Designing a nanobody against a DUF488 domain-containing protein

The surface this nanobody covers is a mostly helical patch on a bacterial DUF488 domain-containing protein, where acidic side chains, exposed isoleucines, small polar residues and a lysine lie close together. Every structure and binding outcome here is a computer prediction, not an experimental measurement.

Target sequence: MRIYTIGFSKKSAEQFFGLLQNNNVTKLIDVRLNTQSQLSGFAKGRDLAYFLKKICNIEYKHFPELAPSKELLNDYRKKFITWEEYVIIYNSLISKRNKLQSFQVEHFVNACLLCSEATPEQCHRRLAAEFLAEFDSRLEIIHL

Starting nanobody sequence: EVQLVESGGGLVQAGGSLRLSCVASGITLEDHTLAWYRQPPGNERDWVATIDGPYTAYADSVKGRFTVSRDNAKNTLYLQMNSLEPEDTATYYCWDYNDRIWGQGTLVTVSS

Here is the predicted structure of the unmutated complex.
């Protein structure tokens, strides 16, 4: 059983959609707080949903329950907190969200979590995947 | 009115221990993200440790020597500092992330 993560920064559209197709991803789950304000044109939420359907036949869903809060995101971007502080605050935040109690881990199988960062090391998509994997040890996390 | 008041600072010899306290009034700290920072003389304020529910994290310089904890019944944040070194000399501040409030600071001086 696999869950994937991907970021769109420093990827061409060909690279981005190719990775999703080559790994048989069935659903892209967008965990960004804001899906409409980014520099990459293909990653705008409504346009991304259209491209995923037409290019890959992949479902798109925005899932803000795994996004950071606005305050947390802003504090990290402004360097008021370190990545280590971000990790603690983010993990505590998502552990308290009631909507994550109503979703089944099976809904994330063969899904890919999306955020903007090029790599997963300092990105909440990795933390989100690790959180979900705690509910089922059979989930293998693959960072694309 | 929300206030954070640190105490427990003082002069200690290298290798010694201190426990700092930060008592809150006007709010309950239980669900808050709380941190300790320190400002060495003539330097910028540095992160020391953060606690939020069961989660803790520490700056590399204090790992294994310092422990952050809380007592919800006393509405108090603690920092246990062991194996103190002269480099730990600083004014120590508590920080409530949720309310964006600093305490007044408590001075720790570690002498050889």
């Amino acid at each position: 059983m696999r869950i994937y993560t991907i970021g769109f920064s420093k990827k061409s559209a060909e690279q981005f959609f190719g990775l999703l197709q080559n790994n048989n991803v069935t659903k892209l789950i967008d965990v960004r707080l804001n899906t409409q304000s980014q520099l990459s044109g293909f990653a705008k939420g409504r346009d991304l949903a259209y491209f995923l359907k037409k290019i890959c036949n992949i479902e798109y869903k925005h899932f803000p329950e795994l996004a950071p809060s606005k305050e947390l995101l802003n504090d990290y971007r402004k360097k008021f907190i370190t990545w280590e502080e971000y990790v603690i605050i983010y993990n505590s935040l998502i552990s308290k969200r009631n909507k994550l109690q109503s979703f089944q881990v099976e809904h994330f199988v063969n899904a890919c979590l999306l955020c903007s960062e090029a790599t997963p090391e300092q990105c909440h998509r990795r933390l989100a995947a690790e959180f979900l994997a705690e509910f089922d040890s059979r989930l293998e996390i693959i960072h694309l | 009115e929300v206030q954070l008041v640190e105490s427990g600072g003082g002069l200690v010899q290298a290798g010694g221990s201190l426990r700092l306290s930060c008592v809150a009034s006007g709010i309950t700290l239980e669900d808050h993200t709380l941190a300790w920072y320190r400002q060495p003389p003539g330097n910028e304020r540095d992160w020391v440790a953060t606690i939020d529910g069961p989660y803790t994290a520490y700056a590399d310089s204090v790992k294994g020597r310092f422990t952050v904890s809380r007592d919800n019944a006393k509405n108090t944040l603690y920092l246990q500092m062991n194996s103190l070194e002269p480099e730990d000399t600083a004014t120590y501040y508590c920080w409530d992330y949720n309310d964006r409030i600093w305490g007044q600071g408590t001075l720790v001086t570690v002498s050889s």

Residues are numbered sequentially along each chain, not by an antibody numbering scheme. Every mutation is in the binder, and each variant is made from and compared with the template, the best design so far.

At the start, the binder's CDR1 touches the target's Ile89 through Thr33 and Lys96 through the backbone of Asp31. In CDR2, Asp52 meets the target's Ser92 and Lys96, while Tyr55 and Ala57 lie against Ile88. In CDR3, Tyr97 and Arg100 reach the target's Asp75. Framework residues Tyr37 and Trp47 meet its Glu85.

Q: Is Tyr55→Arg, in CDR2, bad news for binding?

A: No, it is predicted to be neither good nor bad. Tyr55 rests against the target's Ile88, Asn91 and Ser92. With arginine the binder takes a different pose, in which the new side chain forms a salt bridge with the target's Asp75 and leans on Phe80. The new arrangement brings no clear advantage, so the template stays.

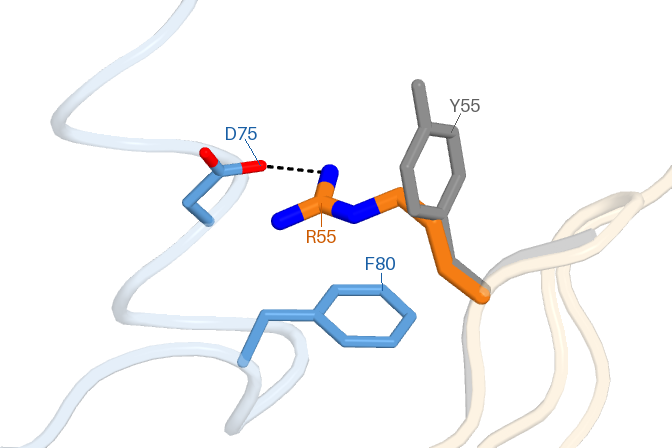
Tyr55→Arg near the target's Asp75 and Phe80, with the old binder laid onto the new pose, the old side chain gray, the new one orange and target residues blue. In every panel, a dashed line is a polar contact in that particular model; the discussion ignores those that don't recur across predictions.

Q: What does Tyr55→Asp do to binding?

A: It impairs predicted binding. The short, charged aspartate only grazes the target's Ile88 and gives up the ring's contacts with Asn91 and Ser92. The binder's Tyr97 gains a hydrogen bond to the backbone of the target's Leu72, but that apparently does not compensate.

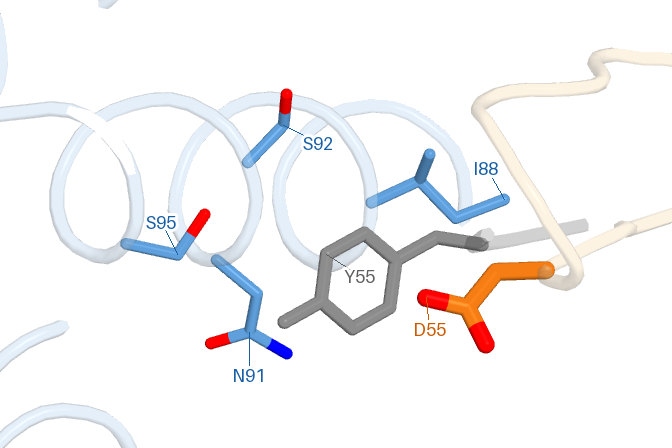
Tyr55→Asp with the target's Ile88, Asn91, Ser92 and Ser95.

Q: Should we expect Arg100→Phe, in CDR3, to keep, gain or lose binding?

A: It is likely to lose a great deal. Arg100 forms a salt bridge with the target's Asp75, and phenylalanine has no charge to offer that carboxylate. The variant cannot be placed on the target with confidence, which suggests that the bridge helps anchor the binder.

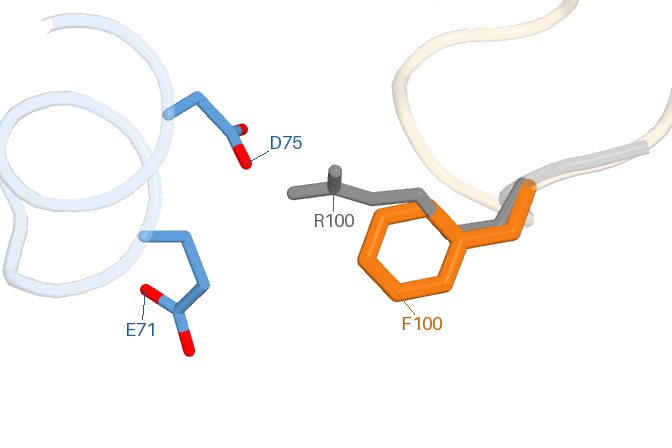
Arg100→Phe laid onto the earlier design's pose, near the target's Glu71 and Asp75.

Q: We need a binder at least as good as the template. Does Pro54→Glu clear that bar?

A: No, its predicted binding falls short. Neither residue makes lasting contact with the target, so the contacts do not explain the loss. Proline restricts the backbone and may help hold CDR2 in shape.

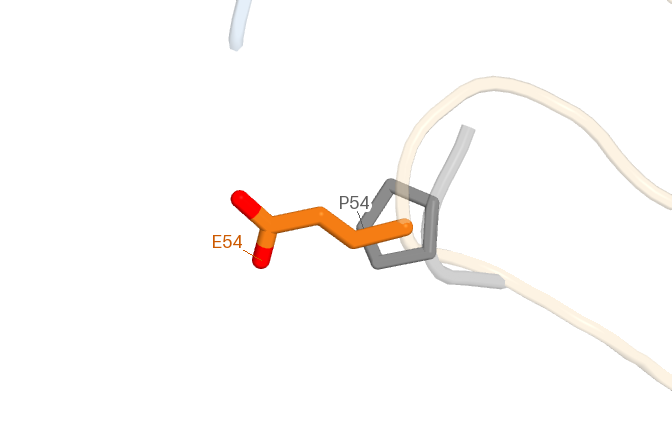
Pro54→Glu, with no target residue close enough to be drawn.

Q: Is the Thr33→Ala variant a poorer binder than the template?

A: No, it is predicted to be a better one. Alanine keeps this CDR1 position against the target's Ile89, and the binder's Thr50 gains a hydrogen bond to Glu85. A small, nonpolar side chain may sit more comfortably against isoleucine than one carrying a hydroxyl. This variant becomes the template.

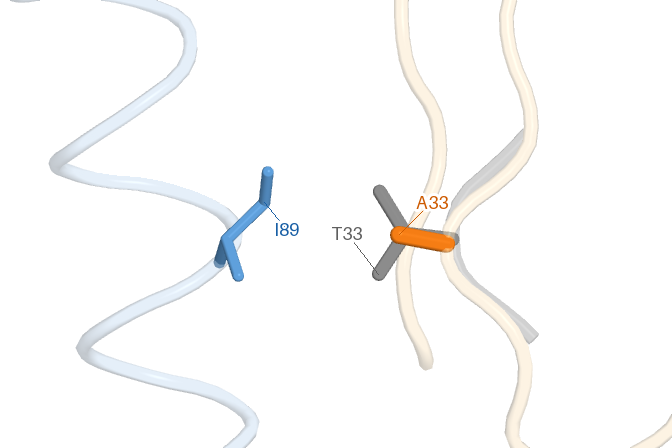
Thr33→Ala beside the target's Ile89.

Q: Does Ala57→Gly, in CDR2, do anything to binding at all?

A: Yes, it strengthens predicted binding. In the template, Ala57 presses against the target's Glu84 and Ile88, whereas glycine just brushes Ile88. The binder's Tyr55 trades Ile88 for Ser95, and its Trp47 and Thr50 lose hydrogen bonds to Glu85. These losses do not explain a gain, but removing the methyl group may relieve crowding or free the backbone. Gly57 joins Ala33 in the template.

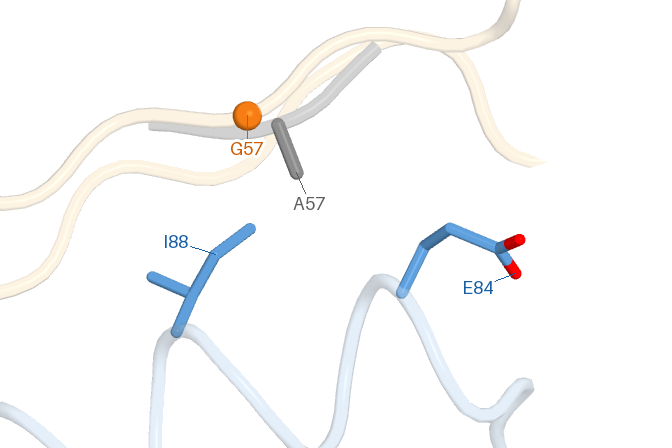
Ala57→Gly beside the target's Glu84 and Ile88.

Q: Does Tyr55→Asn spell bad news for binding?

A: No, predicted binding is about the same. Asparagine replaces the ring's contacts with the target's Asn91, Ser92 and Ser95 with a hydrogen bond to Ser92. The binder's Asp52 adds a backbone hydrogen bond to that serine, and its Tyr97 switches from the target's Asp75 to Glu85. The gains seem to offset the losses, and the template keeps Tyr55.

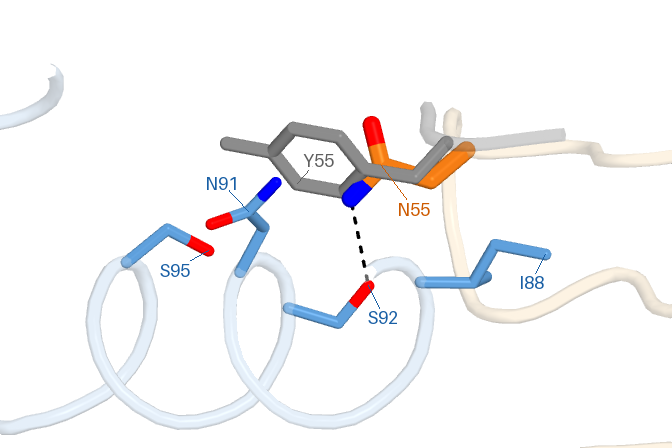
Tyr55→Asn with the target's Ile88, Asn91, Ser92 and Ser95.

Q: How does Tyr97→Asn, in CDR3, affect binding?

A: It severely impairs predicted binding. Tyrosine hydrogen-bonds to the target's Asp75 and lies against both Asp75 and Ile89. Asparagine hardly reaches either. It can also donate hydrogen bonds, but probably lacks the length and the broad ring needed here.

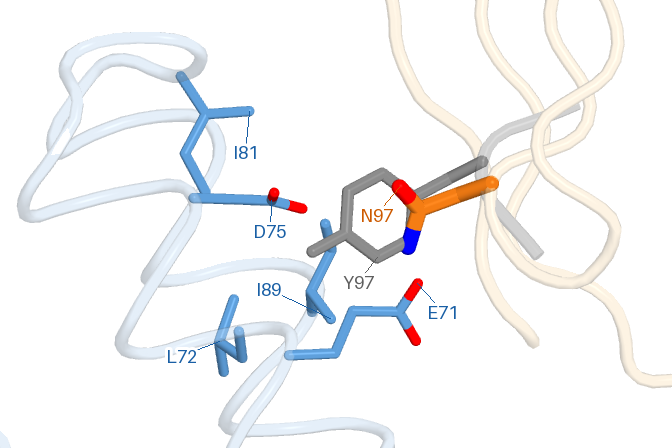
Tyr97→Asn with the target's Glu71, Leu72, Asp75, Ile81 and Ile89.

Q: Is Gly57→Tyr expected to keep, gain or lose binding?

A: It is likely to lose heavily. Glycine sits just within reach of the target's Ile88, and with tyrosine no reliable bound arrangement emerges. Since even removing alanine's methyl group helped, there is probably no room for a ring.

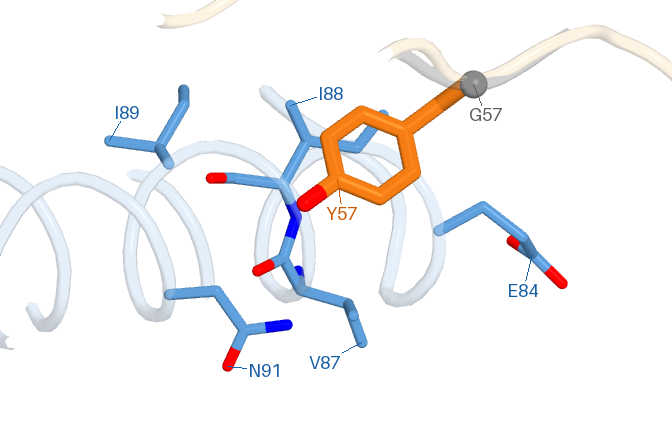
Gly57→Tyr laid onto the earlier design's pose, near the target's Glu84, Val87, Ile88, Ile89 and Asn91.

Q: Does the Gly57→Leu variant at least match the template?

A: No, it is predicted to fall far short. Leucine might seem a natural partner for the target's Ile88, yet the binder again has no dependable placement. With both aromatic and aliphatic side chains faring badly, the likely problem is bulk, or the loss of glycine's backbone freedom.

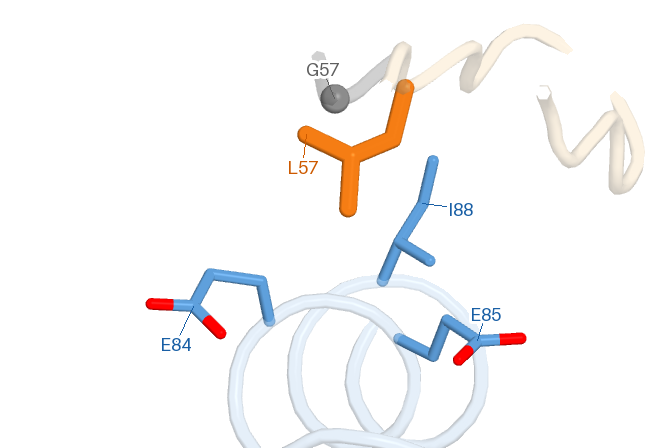
Gly57→Leu near the target's Glu84, Glu85 and Ile88.

Q: Does Arg100→Gly make a poorer binder than the template?

A: Yes, a far poorer one in the prediction. The salt bridge to the target's Asp75 disappears, and glycine makes no steady contact in its place. The binder's Tyr97 leaves Asp75 for Ile81 and Glu85, and its Asp31 loses the backbone hydrogen bond to Lys96. Both a large and a tiny uncharged replacement do badly, which points to arginine's charge and reach as what matters.

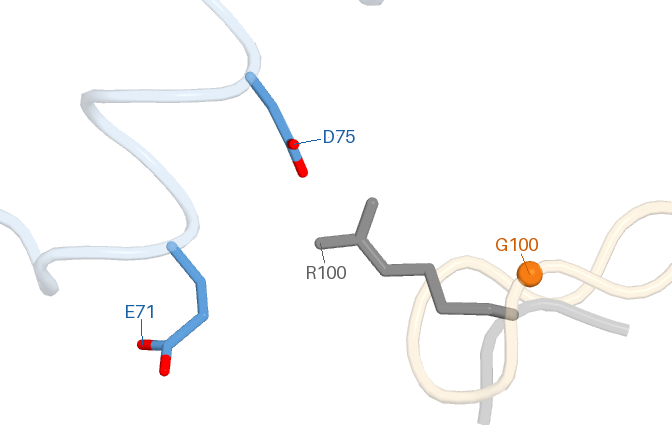
Arg100→Gly near the target's Glu71 and Asp75.

Q: Does Thr56→Asp, in CDR2, make any difference to binding?

A: Yes, it strengthens predicted binding. Threonine and aspartate both merely skim the target's Ile88, so the local contacts do not account for the gain. Farther away, the binder's Tyr97 leaves Asp75 and hydrogen-bonds to Glu85, but that switch also appears in variants that do not improve. Asp56 is carried forward with Ala33 and Gly57.

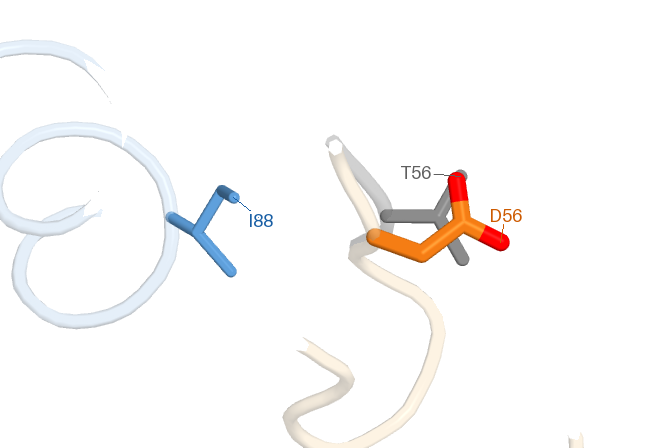
Thr56→Asp beside the target's Ile88.

Q: Is Tyr97→Thr bad news for binding?

A: Yes, the prediction is very bad news. In this template, Tyr97 hydrogen-bonds to the target's Glu85 and rests on Ile89. Threonine retains a hydroxyl but loses that bond and only brushes Ile89. As with asparagine, a short polar side chain seems unable to do the work of the ring.

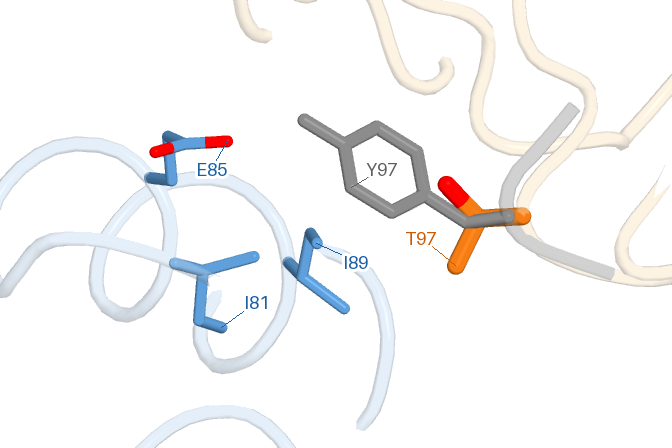
Tyr97→Thr with the target's Ile81, Glu85 and Ile89.

Q: What does Tyr55→Val do to binding?

A: It impairs predicted binding. Valine keeps tyrosine's contacts with the target's Asn91 and Ser92 and adds Ile88, so the contacts alone do not explain the decline. Touching more residues need not mean fitting them better. Tyr55 stays.

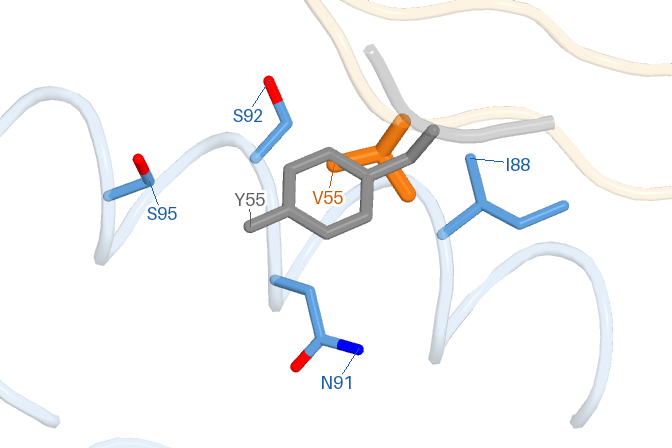
Tyr55→Val with the target's Ile88, Asn91, Ser92 and Ser95.

Q: Would Asp52→Tyr, in CDR2, keep, gain or lose binding?

A: It is likely to lose a great deal. Asp52 hydrogen-bonds to the target's Ser92 and forms a salt bridge with Lys96. Tyrosine lies against Ile89, Ser92 and Leu93 and makes a backbone hydrogen bond to Ser92, but the bridge is gone. The binder's Asp31 also lets go of Lys96, and its Tyr97 returns from Glu85 to Asp75. Extra packing apparently cannot replace the hold on the lysine.

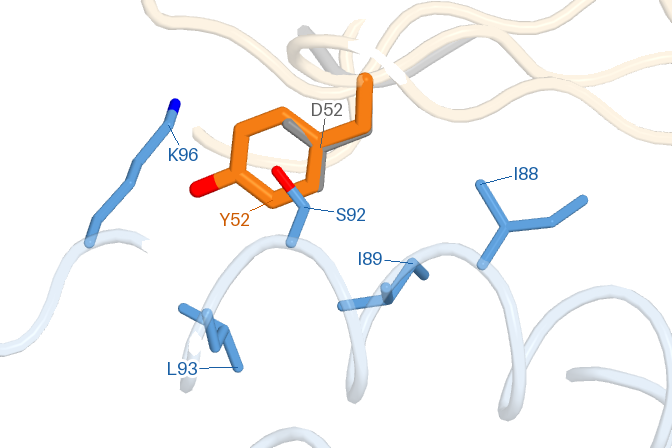
Asp52→Tyr with the target's Ile88, Ile89, Ser92, Leu93 and Lys96.

Q: Does the Asp52→Asn variant meet the bar set by the template?

A: No, its predicted binding falls far short. Asparagine is nearly the same size as aspartate and keeps both the hydrogen bond and the packing with the target's Ser92, but it cannot form the salt bridge with Lys96. The binder's Tyr97 again moves back to Asp75. So close a substitution strongly suggests that the negative charge is what counts.

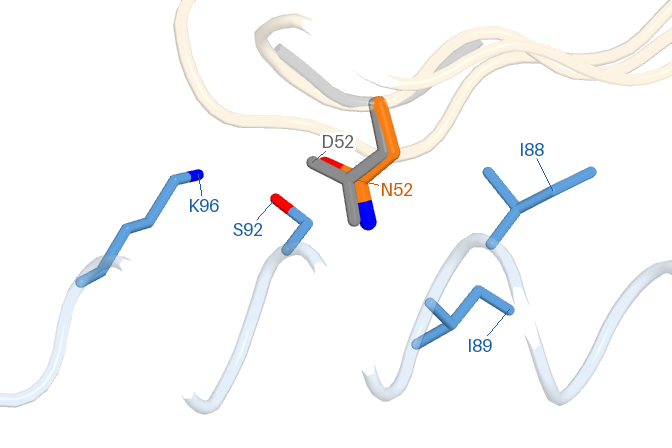
Asp52→Asn with the target's Ile88, Ile89, Ser92 and Lys96.

Q: Is Tyr55→Asn, now made alongside Asp56, a poorer binder than the template?

A: Yes, it is predicted to be poorer. Asparagine again trades the ring's packing for a hydrogen bond to the target's Ser92, but this time the binder's Asp52 loses its own hydrogen bond to that serine. Tyr97 already reaches Glu85, so that contact is no longer there to be gained. A mutation that is neutral in one template can be costly in another, and Tyr55 stays.

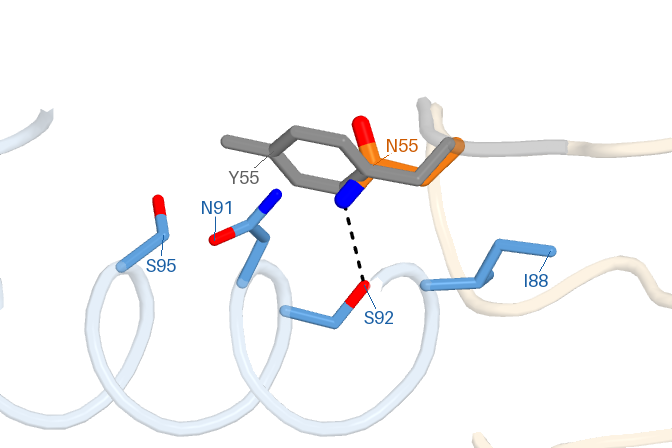
Tyr55→Asn in the Asp56 template, with the target's Ile88, Asn91, Ser92 and Ser95.

The best design overall is Thr33→Ala + Thr56→Asp + Ala57→Gly. It is predicted to bind far better than the starting nanobody, with a confidently modelled interface.

Final sequence: EVQLVESGGGLVQAGGSLRLSCVASGITLEDHALAWYRQPPGNERDWVATIDGPYDGYADSVKGRFTVSRDNAKNTLYLQMNSLEPEDTATYYCWDYNDRIWGQGTLVTVSS

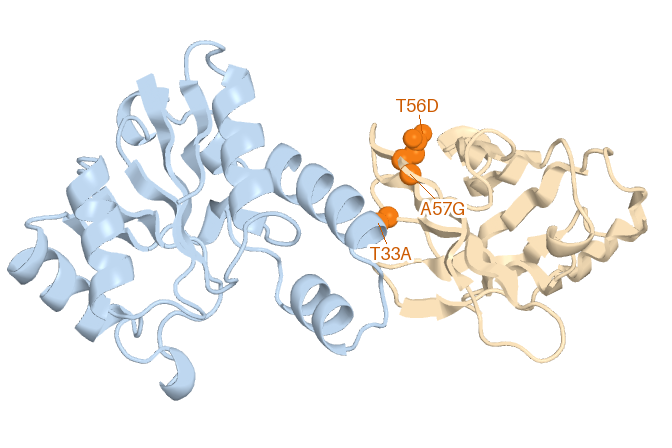
The whole final complex, with the target pale blue, the binder pale orange and the side chains that differ from the start as orange spheres.

On this target, the predictions favor a binder with two charged anchors: aspartate at position 52 for the target's Lys96 and Ser92, and arginine at 100 for its Asp75. They also favor tyrosine at 97, whose ring covers the target's Ile89 while it hydrogen-bonds to Glu85 or Asp75. Tyrosine at 55, against the target's Asn91 and Ser92, is more negotiable, though no replacement tried improves on it. The binder's Asp31 backbone meets Lys96, its Tyr37, Trp47 and Thr50 cover Glu84, Glu85 and Ile88, and its Trp95 and Trp102 rest on Phe80, but none of these positions is tested by mutation.

Near the target's isoleucines, the predictions favor small side chains, with alanine at binder position 33 and glycine at 57. They also prefer aspartate at 56 and proline at 54, for reasons the contacts leave open. They argue against bulk at 57, short side chains at 97 and removing the charge from either anchor.